Tuning a nanobody against a bacterial response regulator

The target is a bacterial two-component system response regulator: MDIKRSLLIIDDEPSITKILEHFLKKDFNVIIKSDGSEGMLWLEEGNHADLIIADLHMPNLSGKEFLKVTKASNLYSEIPIIILSGSDESSERIQCLNLGADDFMVKPFNPMEVHAKINAILRRAKRYS

The starting nanobody, numbered sequentially along its chain, is: QLQLVETGGGLVKPGGSLRLSCVVSGFTDIISRFAWVRQAPGKELEWVSDIIPDVDLTRYADSVKGRFTISTDNAKNTLYLQMSSLKPEDTAVYYCARGHPQRRHEYDYWGQGTQVTVSS

Computed backbone of the complex, before any changes:
């Protein structure tokens, strides 16, 4: 039985989340949360995500704070995380990667490229499991 | 290439209704944001409403919420603005515009506009 992988997308901009859902829902179960605290609560309620896409600048729990909390957790540290940002500043990218992000992408993005990066990350994770 | 043509403007009494149309020609496969933007005499451009048709996402300025409805008819490549409960302050030239779906404030194609006048 092929079970769709689950994606948690955390971004408070509806045009971003709706576009990602539109392109990804064929191949993935897509869960959308509008801020980092809602994303964290969803995980703490025992829900499963195979990969997280999180906006860098979110209300209530920023993308960097979200990275720190998830990567320090015994329960969530193995979940790959892609960070989305409105700007391509080298210092922000380096910080997110050093905090454990698996990739850093800039808005506006190509949804097909996002899909390809998700598959590449999940393919690599499966190989090591 | 991409062209936008507005129609449907006219003179209407306060409290009346009017439907604006914007025919889109030269279409591409690129997901787009389409907007209605208006300019009252002597005023700056004011964003009214937009839609990303492929994902059915609509937004409205506070000044028109509950009175205006944006929609599309893909078979006719047409964008609509249904206006009701019109007020004198809705008097303006109404433009349709196209932009990137991930950017709210940038439009790269504009129609020539249609005049709406709300007056007794």
């Amino acid at each position: 039985m092929d079970i769709k992988r689950s994606l948690l997308i955390i971004d408070d901009e509806p045009s971003i989340t709706k576009i990602l859902e539109h392109f990804l829902k064929k191949d993935f179960n897509v869960i959308i949360k509008s801020d980092g605290s809602e994303g964290m609560l969803w995980l703490e309620e025992g829900n499963h995500a195979d990969l997280i896409i999180a906006d860098l600048h979110m209300p209530n729990l920023s993308g960097k704070e979200f990275l720190k909390v998830t990567k320090a957790s015994n329960l969530y540290s193995e979940i790959p995380i892609i960070i989305l940002s409105g700007s391509d500043e080298s210092s922000e990218r380096i910080q997110c990667l050093n905090l454990g992000a698996d990739d850093f992408m800039v808005k506006p993005f190509n949804p097909m490229e996002v899909h390809a990066k998700i598959n590449a990350i999940l393919r690599r994770a499966k190989r090591y499991s | 290439q991409l062209q936008l043509v507005e129609t449907g403007g006219g003179l209407v009494k306060p409290g009346g209704s009017l439907r604006l149309s914007c025919v889109v020609s030269g279409f591409t496969d690129i997901i787009s944001r389409f907007a209605w933007v208006r300019q009252a005499p002597g005023k700056e451009l004011e964003w009214v409403s937009d839609i990303i048709p492929d994902v059915d996402l609509t937004r409205y300025a506070d000044s028109v919420k509950g009175r205006f409805t944006i929609s599309t008819d893909n078979a006719k490549n047409t964008l609509y603005l249904q206006m009701s409960s019109l007020k004198p302050e809705d008097t303006a030239v109404y433009y349709c515009a196209r932009g990137h779906p991930q950017r709210r404030h940038e439009y790269d194609y504009w129609g020539q506009g249609t005049q709406v006048t709300v007056s007794s």

All structures and binding outcomes here are computed predictions, not measurements.

Do the binder replacements I52L and Q102H do anything to binding?

Result: Yes, predicted binding weakens sharply. In the parent, I52 rests against target S15, while Q102 contacts target I16, P108 and F109 and hydrogen-bonds to the F109 backbone. The mutant has no reliable pose, and either replacement could be responsible.

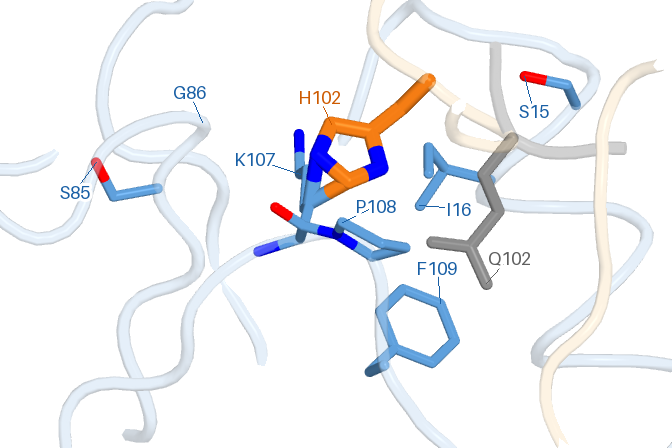
Q102H near target I16, P108 and F109, with the old side chain gray, the new orange and target residues blue. Only one of the repeated predictions is pictured each time, with dashes for its possible hydrogen bonds; the description keeps to bonds found in a majority of the models.

Does I31Y with D54S make this a weaker binder?

Result: Yes, a much weaker one is predicted. The parent's I31, in CDR1, meets target F23, and its D54 grazes target H22. Tyrosine may be too bulky here, but the mutant cannot be placed with confidence.

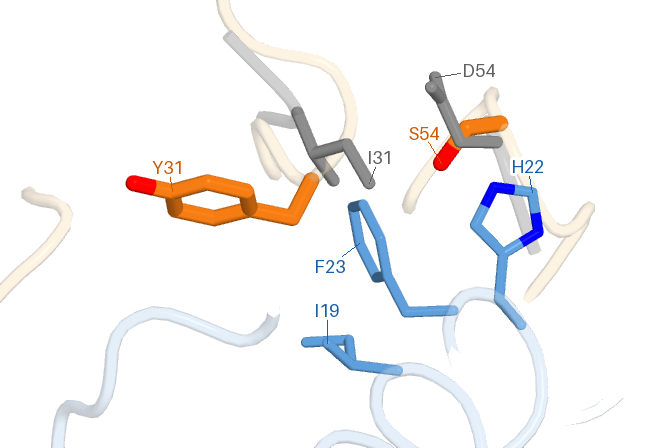
I31Y and D54S laid onto the parent's pose, near target I19, H22 and F23.

How would binding shift with L57Y and R104K?

Result: It is predicted to strengthen, and both replacements carry forward. In CDR2, Y57 keeps leucine's contacts with target P14 and S15 and reaches target K18, which also gains a hydrogen bond from the binder's D56 backbone. In CDR3, K104 preserves the salt bridge to target E13. The ring's reach may help, though its effect is not isolated.

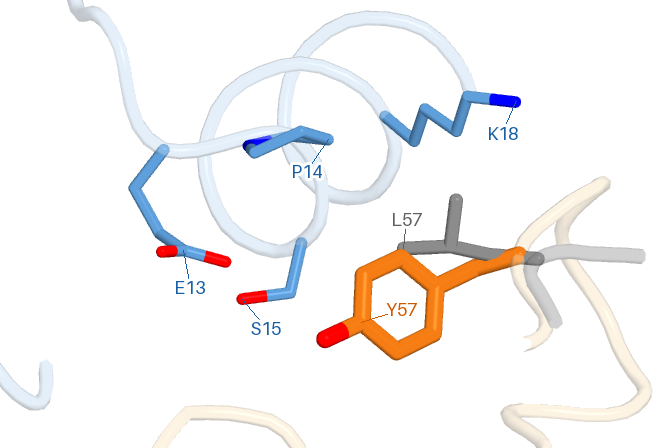
L57Y beside target P14, S15 and K18.

Do D56N and Y57N affect binding at all?

Result: Yes, modelled binding drops steeply, and no convincing pose remains. The binder loses a negative charge near target K18 and the ring covering target P14, S15 and K18, a surface asparagine is probably too small to span.

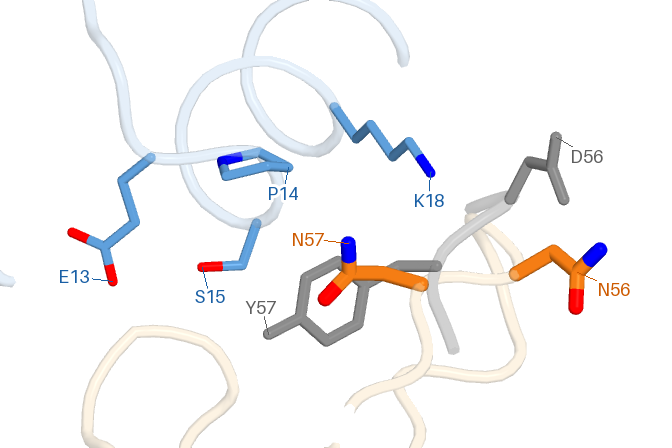
D56N and Y57N near target P14, S15 and K18.

Is the binder weaker with I52P and Y57F?

Result: Yes, far weaker in the prediction, with no settled pose. The parent's I52 only brushes target S15, but proline could distort CDR2. Phenylalanine removes just the hydroxyl of binder Y57, seemingly the milder change.

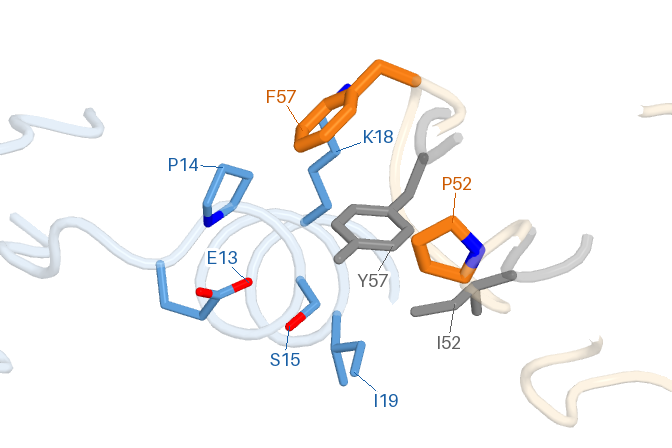
I52P and Y57F laid onto the parent's pose, near target P14, S15 and K18.

What would happen to binding with D54S and P101V?

Result: It is expected to weaken greatly. The parent's D54 backbone hydrogen-bonds to target H22, and its P101 lies against target I19. Either replacement might alter a loop's shape, but the mutant's placement is too uncertain to tell.

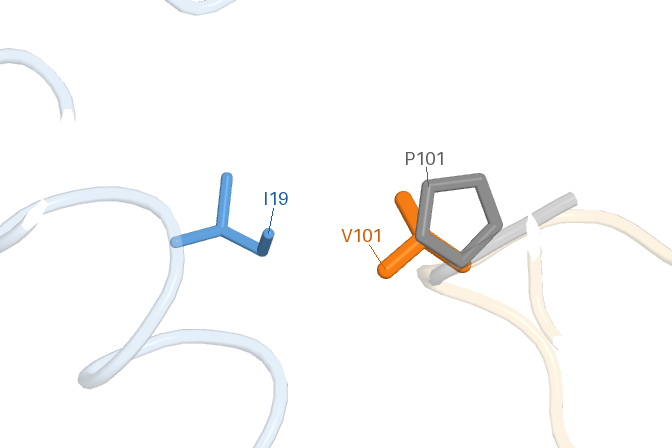
P101V beside target I19.

Do V55D and D56W make any difference to binding?

Result: Yes, computed binding is much weaker, without a dependable pose. The parent's V55 sits against target K18 and H22, where aspartate may be costly to bury. Tryptophan could also disturb the bond from binder backbone 56 to target K18.

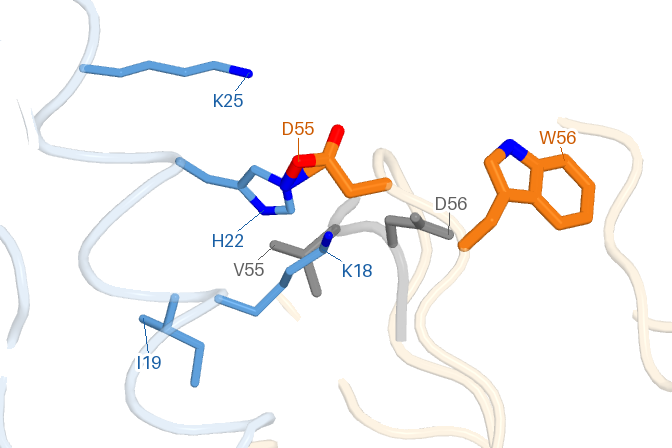
V55D and D56W near target K18 and H22.

Would D54L with Y57L leave a weaker binder?

Result: Yes, a far weaker one is predicted. Leucines replace the aspartate beside target H22 and the ring reaching target K18. Losing the ring may matter, but the starting binder also has L57, so contacts alone do not explain why this mutant finds no clear pose.

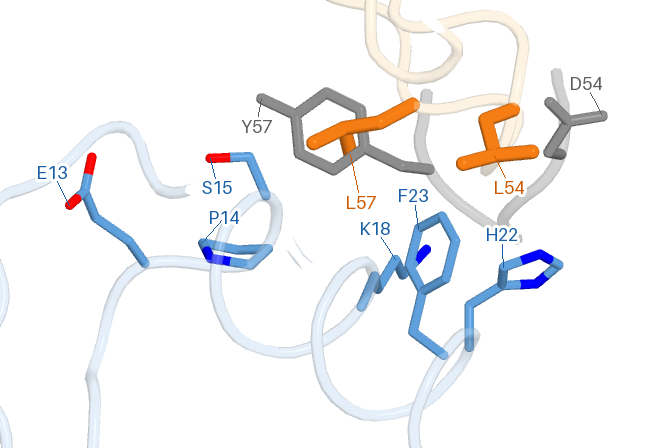
D54L and Y57L near target P14, K18 and H22.

How would binding respond to P101A and R103I?

Result: It is predicted to improve, and this mutant becomes the parent. Binder A101 only skims target S15 and I19, while I103 keeps arginine's contact with target P108. Binder I31 gains target P111, though Y57 loses target K18. A nonpolar side chain may suit target P108 better, or alanine may let CDR3 resettle.

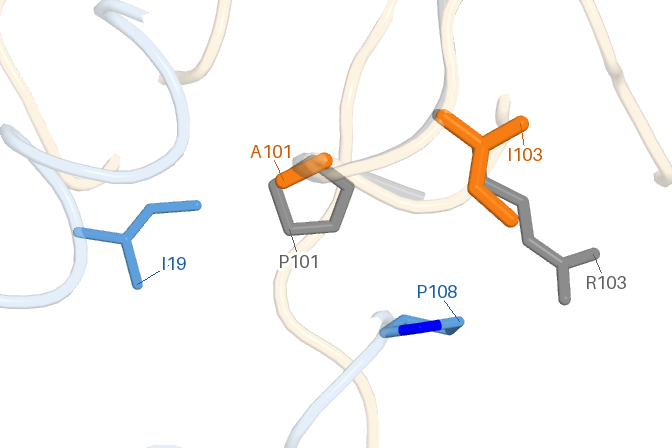
P101A and R103I beside target I19 and P108.

Does pairing I52L with Y57E change binding?

Result: Yes, predicted binding falls a long way, leaving the pose unresolved. Glutamate seems a poor substitute for a ring lying on target P14 and S15. However, I52L, beside target S15, also appears in an earlier losing mutant and may contribute.

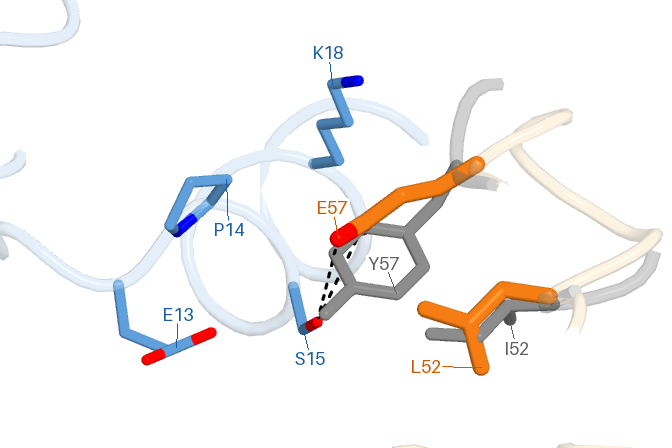
I52L and Y57E near target E13, P14 and S15.

Do Y57L and Q102L weaken the binder?

Result: Yes, severely in the prediction, and no trustworthy pose emerges. The binder gives up its ring on target P14 and S15 and its hydrogen bond to target F109. Branched leucine may also fit poorly where glutamine reaches target I16 and P108.

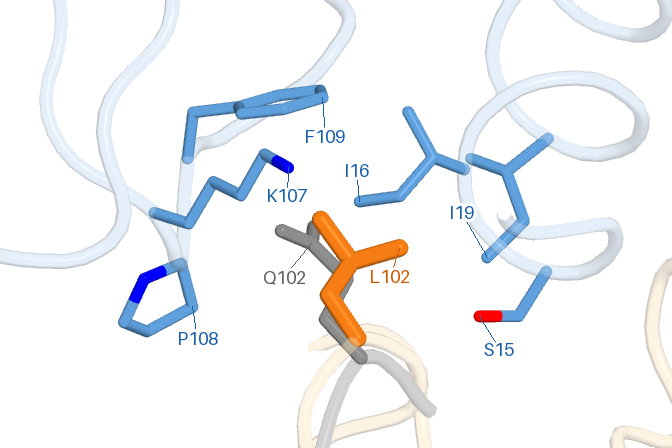
Q102L near target I16, P108 and F109.

How would binding shift if the binder took on D56N and Y57F?

Result: It is expected to stay about the same, so the parent is kept. Binder N56 loses the backbone bond to target K18, while F57 covers target P14 and S15 and regains K18. The hydroxyl looks dispensable, which points toward Y57N and I52P as the likelier causes of their mutants' losses.

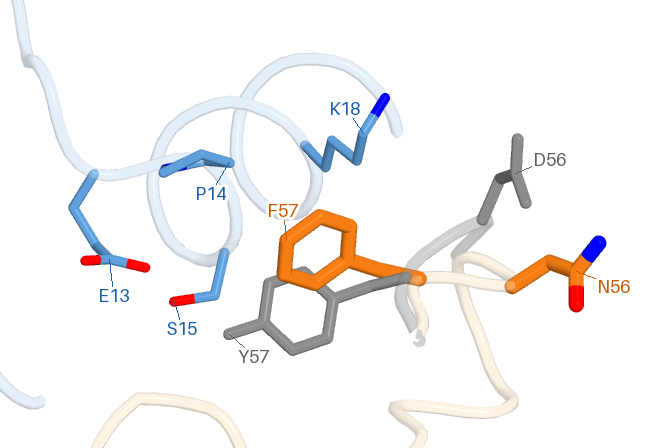
D56N and Y57F beside target P14, S15 and K18.

Do D54L and Q102M do anything to binding?

Result: Yes, they strengthen predicted binding, and both join the parent. Binder L54 lies against target H22 and F23, where aspartate only grazed H22. Binder M102 gives up the hydrogen bond but keeps target I16, P108 and F109 and adds I19. Binder I31 also gains target I19, and target K18 trades its bond with binder D56 for contact with Y57. Broader nonpolar packing plausibly outweighs the lost bonds.

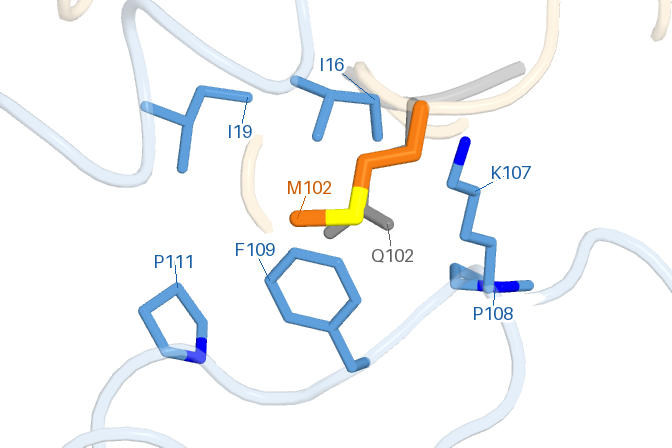
Q102M among target I16, I19, P108 and F109.

Is a mutant carrying I52Q and H100W a weaker binder?

Result: Yes, it is modelled as much weaker. Binder Q52 still touches target S15 and adds a hydrogen bond to it, and W100 meets target P108 as histidine does. These contacts do not explain the loss.

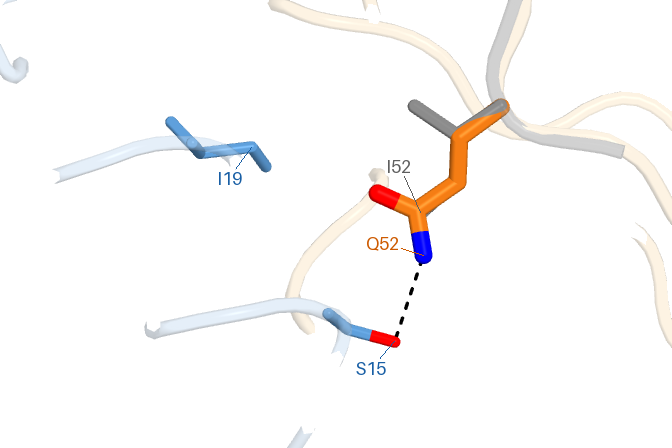
I52Q near target S15 and I19.

How would binding change with H100W and M102A?

Result: It is predicted to weaken drastically, with no credible pose. Alanine probably leaves a gap where binder M102 meets target I16, I19, P108 and F109. H100W, beside target P108, is shared with the previous mutant and may also hurt.

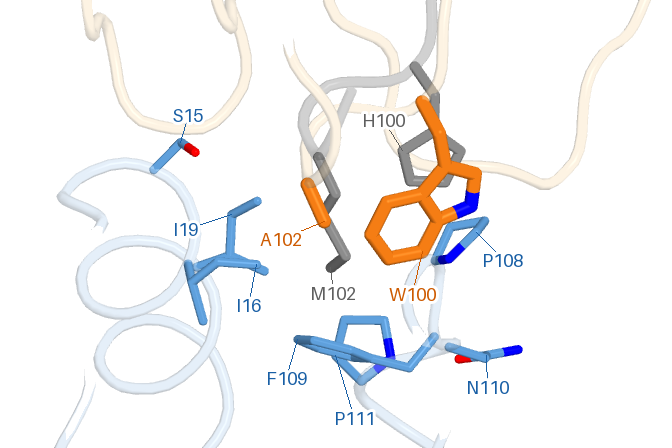
H100W and M102A near target I16, I19, P108 and F109.

The best design carries D54L, L57Y, P101A, Q102M, R103I and R104K, and is predicted to bind far better than the start: QLQLVETGGGLVKPGGSLRLSCVVSGFTDIISRFAWVRQAPGKELEWVSDIIPLVDYTRYADSVKGRFTISTDNAKNTLYLQMSSLKPEDTAVYYCARGHAMIKHEYDYWGQGTQVTVSS

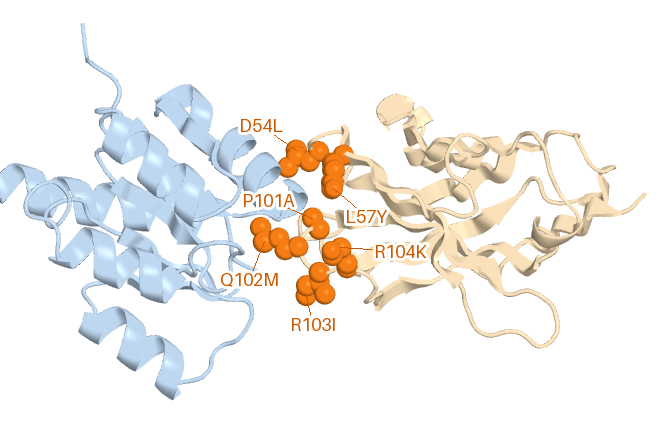
The final complex, with the target pale blue, the binder pale orange and side chains that differ from the start as orange spheres.

Against this target, the predictions favor a largely nonpolar interface. In CDR3, they favor a long, flexible side chain such as M102 against target I16, I19, P108 and F109, with H100 and I103 on target P108, a small A101, and a positive charge at 104 for target E13. In CDR1, aliphatic I31 covers target I19, F23 and P111. In CDR2, they favor I52 on target S15, nonpolar L54 and V55 around target H22, and an aromatic ring at 57 across target P14, S15 and K18.

The predictions argue against dropping that ring, replacing binder I52, or putting histidine, leucine or alanine at 102. Mutants with I31Y, D54S, V55D, D56W, H100W or P101V also fare poorly. Because every mutant pairs two replacements, each single-position preference remains an inference.